# Mutations in a nanobody against a Rieske domain protein

The starting design was a 124-residue nanobody that met its target, a Rieske domain-containing protein from Actinomycetes, through CDR1 and CDR3. All structures and binding effects here are computed predictions, not measurements.

Target sequence: MLKELCPVDAVATGEAARFEFASAAGNAIAIALVHSESGNWYALEDRCSHGRFKLSDGFVDEETIECTRHGAVFDLATGDPRTLPATKPVKTYPTHVRSGSVFVELDAD

Starting nanobody: QVQLQESGGGLVQAGGSLRLSCTVSGRIFDLSSIGWFRQAAGKGREFVAAMSWNDDSTYHTDSVKGRFTISKDSAKNTMYLQMNSLKPEDTAVYYCAHSYAGGNYDREKKYNNWGQGTQVTVSS

Predicted starting complex, target first:
Amino acid sequence: MLKELCPVDAVATGEAARFEFASAAGNAIAIALVHSESGNWYALEDRCSHGRFKLSDGFVDEETIECTRHGAVFDLATGDPRTLPATKPVKTYPTHVRSGSVFVELDAD
Amino acid sequence: QVQLQESGGGLVQAGGSLRLSCTVSGRIFDLSSIGWFRQAAGKGREFVAAMSWNDDSTYHTDSVKGRFTISKDSAKNTMYLQMNSLKPEDTAVYYCAHSYAGGNYDREKKYNNWGQGTQVTVSS
């Protein structure tokens, strides 16, 4: 299911933004939408370590985002951790740009 | 692009009321936030109140709780700030602001678009 988030100019390159909404089933969803330094779009679950820190507050690179707590670094495309102390991947959502807007694919509800 | 125009500012005596309007042009995305900030002379811009566009959730800074009410008229794409029991400390330029994102309503940096501001002056 595609969810329209924002226009392409809403998030500058090298920045991330948090989007919060309820799924069709009523479950809370928080997404970090990342516009990488190389101009690509990525969407990840917006939580870092034990679920208390927002990945969207982190430092964005060409291929990674670094959590502000403990310096954990995650691959934007896969959500895989690249550095300790993180050992678990962050959930990712496919992104699409269509007609000047950024969309994310959500799980079927 | 979202563009914002404030109106309704002016001079009012302490204890009085004013209603500010923020007319929004352009497409408002479902997950957007719209809010009010104010800046007193010689000070930084501070958060006043905000609302989520899609579920009507509202947030107010402590100093205005119970006195200020934020609301919207979706048919007119207009947000309102009803300001009651005004105090001289409320004197400021009031800015309407829009963000495509939710959460963090009091962070100035999250807002993508800003109005030009409207002056509110509360006399003793």
């Amino acid at each position: 299911m595609l969810k329209e988030l924002c226009p392409v100019d809403a998030v500058a390159t090298g920045e991330a933004a948090r989007f919060e909404f309820a799924s069709a089933a009523g479950n809370a969803i928080a997404i970090a939408l990342v516009h990488s330094e190389s101009g690509n779009w990525y969407a990840l679950e917006d939580r870092c370590s034990h679920g208390r820190f927002k990945l969207s507050d982190g430092f964005v690179d060409e291929e990674t985002i670094e959590c502000t707590r403990h310096g954990a670094v995650f691959d934007l495309a896969t959500g895989d951790p690249r550095t300790l102390p993180a050992t678990k991947p962050v959930k990712t959502y496919p992104t699409h740009v269509r007609s000047g807007s950024v969309f994310v694919e959500l799980d079927a509800d | 692009q979202v563009q914002l125009q404030e109106s309704g500012g002016g001079l009012v005596q302490a204890g009085g009321s004013l209603r500010l309007s923020c007319t929004v042009s352009g497409r408002i995305f479902d997950l957007s936030s719209i809010g009010w900030f104010r800046q007193a002379a010689g000070k930084g811009r501070e958060f006043v109140a905000a609302m989520s566009w899609n579920d009507d959730s509202t947030y107010h800074t402590d100093s205005v709780k119970g006195r200020f009410t934020i609301s919207k008229d979706s048919a007119k794409n207009t947000m309102y700030l009803q300001m009651n029991s005004l105090k001289p400390e409320d004197t400021a330029v009031y800015y309407c602001a829009h963000s495509y994102a939710g959460g963090n309503y009091d962070r100035e940096k999250k807002y993508n678009n800003w109005g030009q501001g409207t002056q509110v002056t509360v006399s003793s």

Numbering is sequential along each chain, and residues are the nanobody's unless assigned to the target.

In CDR1, Arg27 formed a salt bridge with target Glu4, Phe29 lay along the target strand from Glu4 to Pro7, and Leu31 touched target Lys3, Phe19 and Phe21. In CDR3, Tyr100 covered target Cys6, Pro7 and Ala10, and Ala101 touched target Phe19. Asn104 and Asn112 hydrogen-bonded to target Lys54 and the target Ala10 backbone, respectively, and Arg107 paired with target Asp57. Each mutant was made from, and compared with, the best design so far, called the baseline.

## Mutant 1: Phe101 and Phe107

Phenylalanine in place of both Ala101 and Arg107 ranked higher and became the baseline. Phe101 reached beyond target Phe19 to Ala10, Val11 and Ala17, a nonpolar patch suited to an aromatic ring. Phe107 gave up the salt bridge and found no lasting contact, while Asp30 gained a bridge to target Lys3. Filling the patch probably helped, although neither mutation was tested alone.

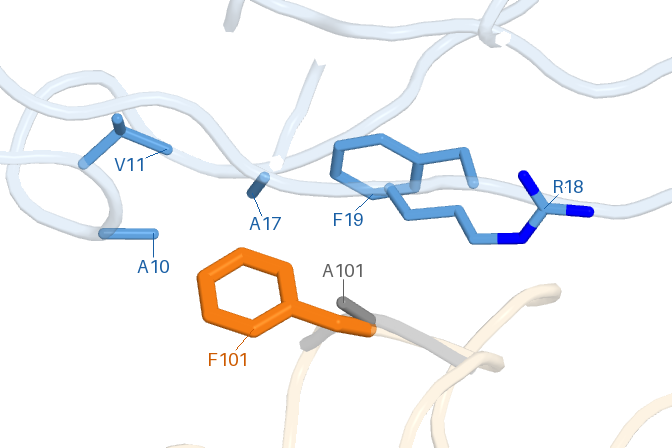
Phenylalanine in place of Ala101 near target Ala10, Val11, Ala17 and Phe19, with the old side chain gray, the new one orange and target residues blue. In every panel, a dashed line is a polar contact in that particular model; the text counts only contacts that most of the models share.

## Mutant 2: Lys100 and Asn103

Lysine in place of Tyr100, with asparagine in place of Gly103, ranked far lower. The complex could not be placed reliably. Gly103 had only grazed target Arg18, whereas Tyr100 had covered a nonpolar surface that may accept a charge poorly.

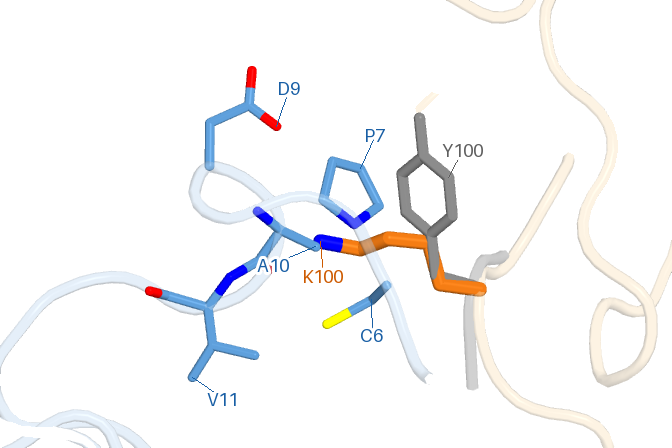
Lysine in place of Tyr100, laid onto the baseline pose, near target Cys6, Pro7 and Ala10.

## Mutant 3: Trp31 and Tyr101

Tryptophan in place of Leu31 and tyrosine in place of Phe101 were predicted to be strongly deleterious together. The binding mode became uncertain. Tryptophan may have crowded target Phe19 and Phe21, or the added hydroxyl may have suited the nonpolar patch poorly.

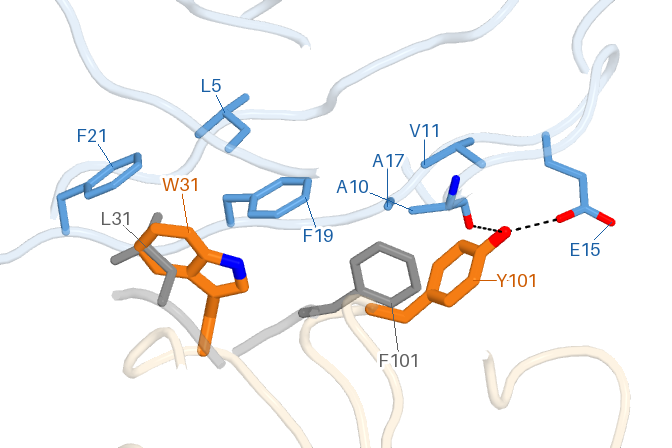
Tryptophan in place of Leu31 and tyrosine in place of Phe101, near target Val11, Phe19 and Phe21.

## Mutant 4: His100 and Arg101

With histidine in place of Tyr100 and arginine in place of Phe101, the design ranked much lower. No dependable pose emerged, plausibly because both rings facing the nonpolar surface around target Ala10 had given way to more polar groups.

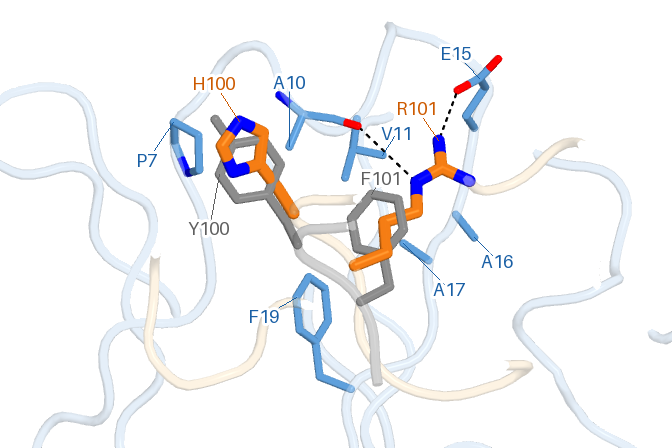
Histidine in place of Tyr100 and arginine in place of Phe101, near target Pro7, Ala10 and Phe19.

## Mutant 5: Gly27 and Trp100

Glycine in place of Arg27, combined with tryptophan in place of Tyr100, also ranked far lower. Its position on the target was unresolved. Glycine could not pair with target Glu4, and tryptophan may have been too bulky beside target Pro7; either could have been responsible.

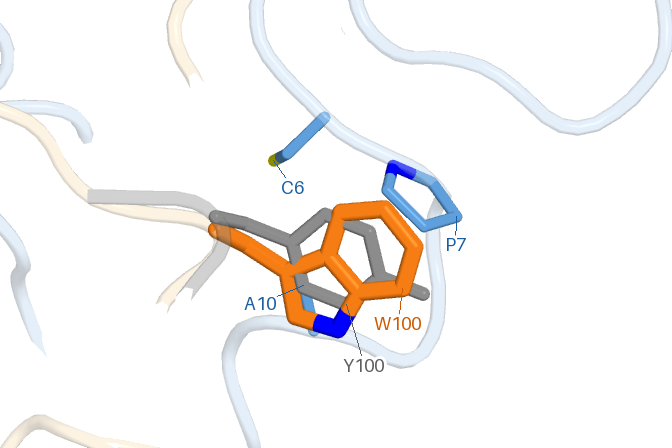
Tryptophan in place of Tyr100, near target Cys6, Pro7 and Ala10.

## Mutant 6: Leu29 and Val31

Leucine in place of Phe29 and valine in place of Leu31 were predicted to be about neutral and were not kept. Leu29 touched only target Glu4, while Val31 retained target Phe19 and Phe21 and exchanged Lys3 for Leu5. A new backbone hydrogen bond between Gly102 and target Arg18 may have offset the reduced packing.

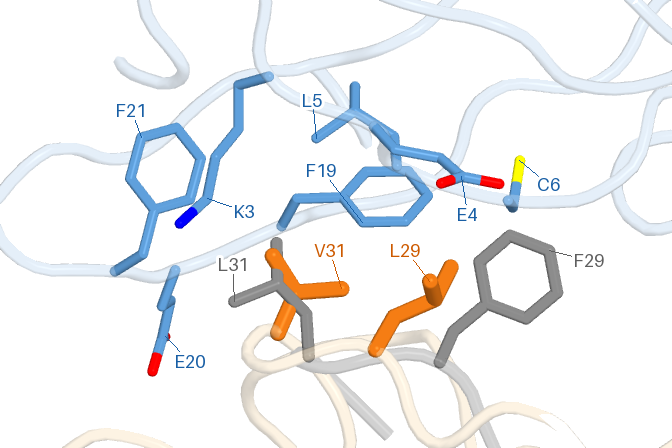
Leucine in place of Phe29 and valine in place of Leu31, near target Glu4, Leu5, Phe19 and Phe21.

## Mutant 7: Asn27 and Val31

Asparagine in place of Arg27, with valine in place of Leu31, ranked far below the baseline. No trustworthy pose was found. Because Val31 had been tolerated in the previous mutant, losing the salt bridge to target Glu4 was the likelier cause.

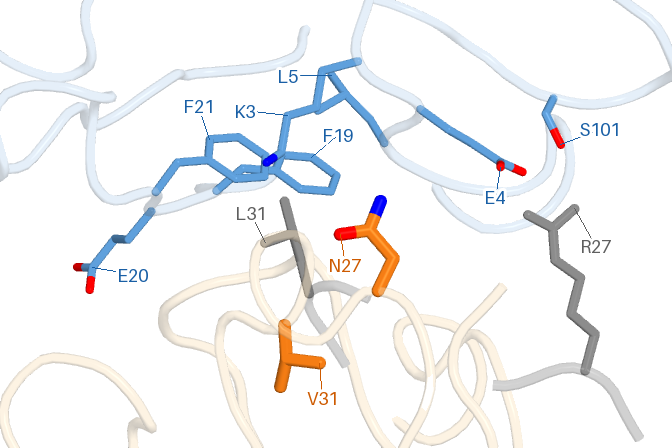
Asparagine in place of Arg27 and valine in place of Leu31, near target Glu4, Phe19 and Phe21.

## Mutant 8: Glu30

Glutamate in place of Asp30 was predicted to be beneficial and was carried forward. Both acids paired with target Lys3, so the contacts did not explain the gain. The longer side chain may have reached the lysine more easily.

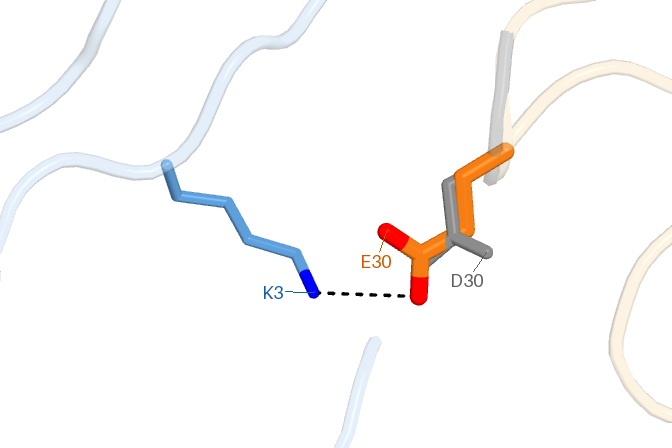
Glutamate in place of Asp30, beside target Lys3.

## Mutant 9: Leu100 and Tyr101

Leucine in place of Tyr100, together with tyrosine in place of Phe101, ranked much lower. The docking was again uncertain. Leucine preserved nonpolar character but lacked a flat ring to cover target Cys6 and Pro7, and the hydroxyl at 101 may have added to the cost.

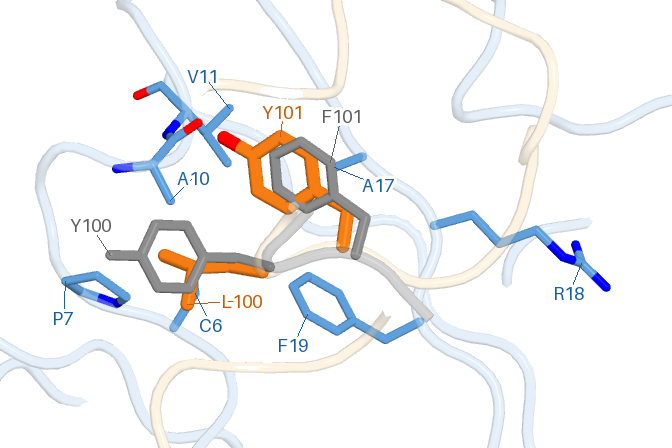
Leucine in place of Tyr100 and tyrosine in place of Phe101, laid onto the baseline pose, near target Pro7, Ala10 and Phe19.

## Mutant 10: Ser31 and His112

Serine in place of Leu31 and histidine in place of Asn112 ranked higher, and both entered the baseline. Ser31 stayed against target Phe19 and Phe21 and added a hydrogen bond to the target Glu20 backbone. His112 kept the bond to the target Ala10 backbone and also rested against that residue.

Elsewhere, Glu30 reached target Phe21 and Gly102 bonded to the target Arg18 backbone. These gains apparently outweighed Asp55 in CDR2 approaching the like-charged target Glu20, but could not be credited to either mutation alone.

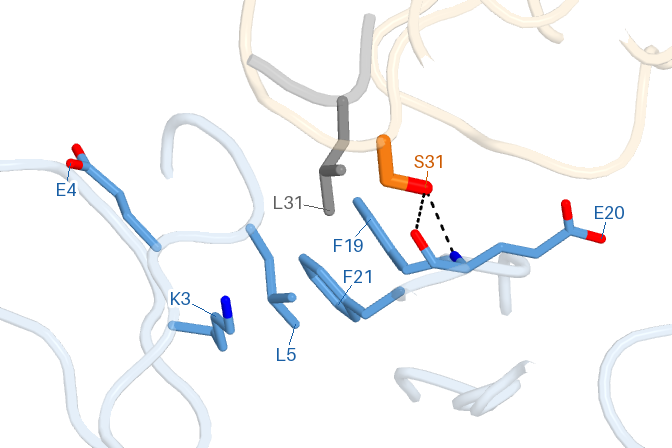
Serine in place of Leu31, near target Phe19, Glu20 and Phe21.

## Mutant 11: Arg30

Arginine in place of Glu30 was predicted to be strongly deleterious. The complex no longer had a well-defined arrangement, presumably because the reversed charge turned attraction to target Lys3 into repulsion.

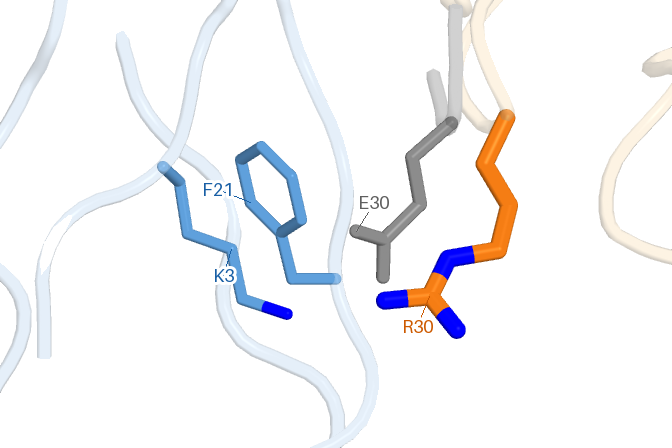
Arginine in place of Glu30, near target Lys3 and Phe21.

## Mutant 12: Leu100

On its own, leucine in place of Tyr100 ranked far lower. Leu100 touched target Pro7 but not Cys6 or Ala10. His112 also lost its hold on target Ala10, and Tyr105 its packing against target Arg18, suggesting that Tyr100 helped seat the rest of CDR3.

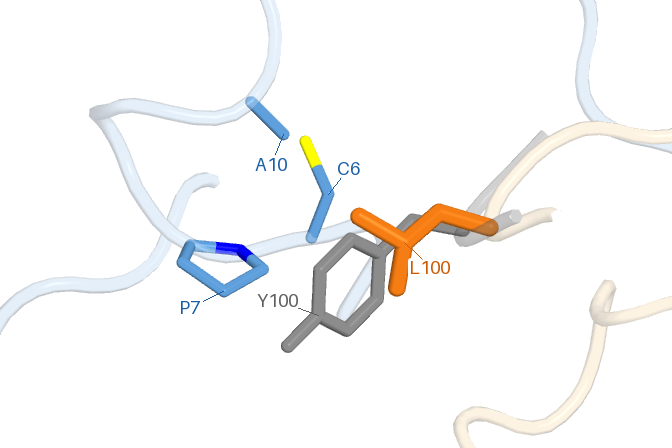
Leucine in place of Tyr100, near target Cys6, Pro7 and Ala10.

## Mutant 13: Arg112

Arginine in place of His112 ranked lower. The hydrogen bond to the target Ala10 backbone survived, but the packing did not. A compact ring probably fitted this target loop better than a long, flexible chain.

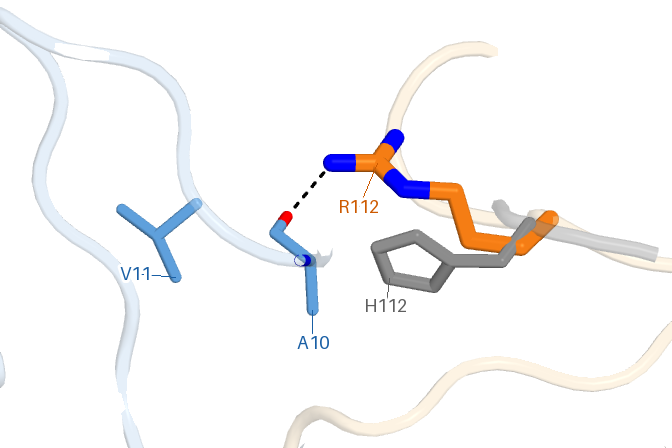
Arginine in place of His112, near target Ala10 and Val11.

## Mutant 14: Asp29 and Phe112

Aspartate in place of Phe29, with phenylalanine in place of His112, was predicted to be highly deleterious. Asp29 left the target strand, possibly repelled by target Glu4. Phe112 still touched target Ala10 but could not hydrogen-bond to it. Both CDR1 salt bridges and the Ser31 hydrogen bond disappeared, and a new bond from Glu30 to the target Ala22 backbone did not appear to compensate.

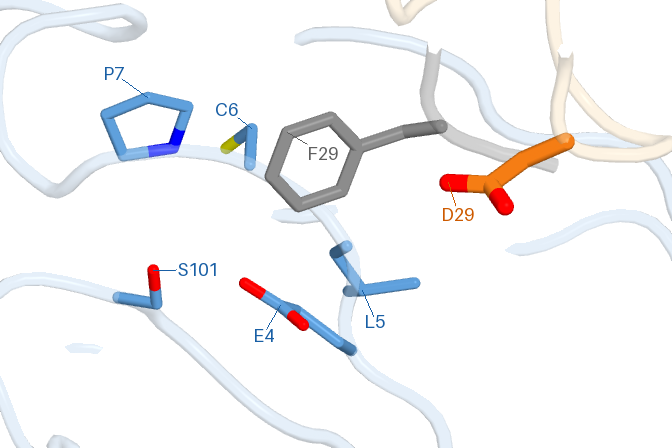
Aspartate in place of Phe29, near target Glu4, Leu5, Cys6 and Pro7.

## Mutant 15: Leu105 and Glu109

The design with leucine in place of Tyr105 and glutamate in place of Lys109 ranked lower. Tyr105 had lain against target Arg18 and hydrogen-bonded to its backbone; leucine did neither. Lys110 lost a bond to the target Ala16 backbone, while Asn104 gained one to target Asp57. Position 109 had no persistent target contact before or after, making the tyrosine's removal the likelier cause.

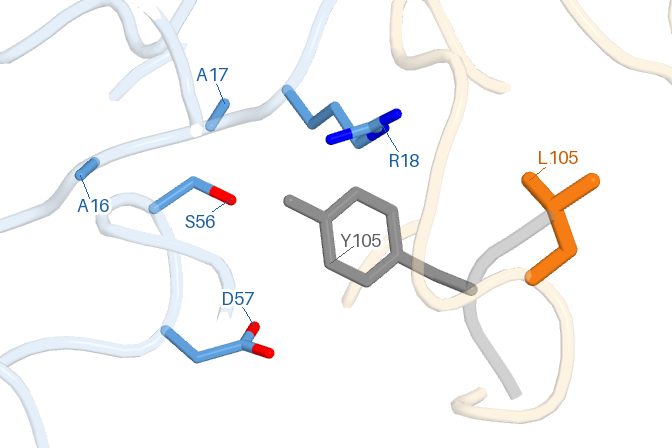
Leucine in place of Tyr105, near target Ala16, Ala17 and Arg18.

## Mutant 16: Ala102

Alanine in place of Gly102 ranked about level with the baseline and was not adopted. Ala102 kept the backbone bond to target Arg18 and added packing along target Arg18 to Glu20, while Asn104 bonded to target Lys54. However, Tyr105 and Lys110 lost their contacts with that strand, so gains and losses seemed to cancel.

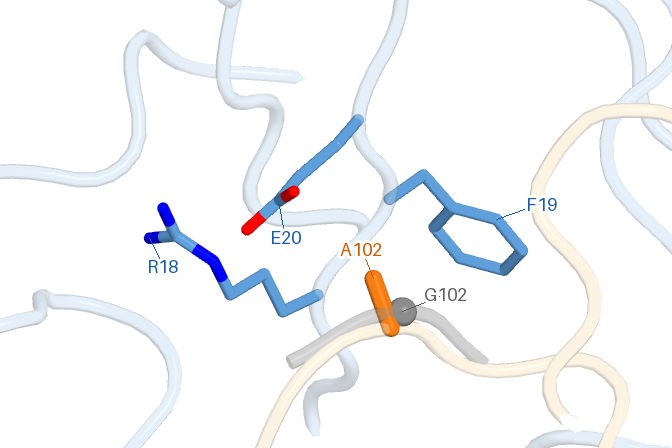
Alanine in place of Gly102, near target Arg18, Phe19 and Glu20.

## The final design

Mutant 10 was the best overall, carrying Glu30, Ser31, Phe101, Phe107 and His112. It ranked far higher than the starting design, and its interface was predicted with confidence.

Final nanobody: QVQLQESGGGLVQAGGSLRLSCTVSGRIFESSSIGWFRQAAGKGREFVAAMSWNDDSTYHTDSVKGRFTISKDSAKNTMYLQMNSLKPEDTAVYYCAHSYFGGNYDFEKKYHNWGQGTQVTVSS

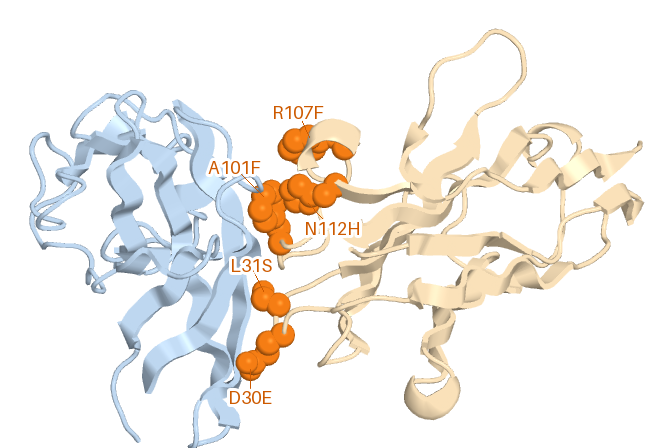
The final complex, with the target pale blue, the nanobody pale orange and side chains that differ from the start as orange spheres.

## What the target wants from a binder

In CDR3, the predictions favored Tyr100 and Phe101 over the nonpolar surface formed by target Cys6, Pro7, Ala10, Val11, Ala17 and Phe19. They also favored a side chain at 112 that both packs and hydrogen-bonds, as histidine did. Gly102, Tyr105 and Lys110 supplied hydrogen bonds to the target backbone at Arg18 and Ala16.

In CDR1, they favored complementary charges: arginine at 27 for target Glu4, and glutamate at 30 for target Lys3. Position 29 appeared to need a nonpolar side chain, and position 31 suited a small one able to bond to the target backbone.

The clearest changes to avoid were a positive charge at 30, leucine at 100 and arginine at 112. Combined mutations also argued, less directly, against other replacements of Tyr100, loss of Arg27 or Tyr105, an acid at 29, bulk at 31 and polar groups at 101.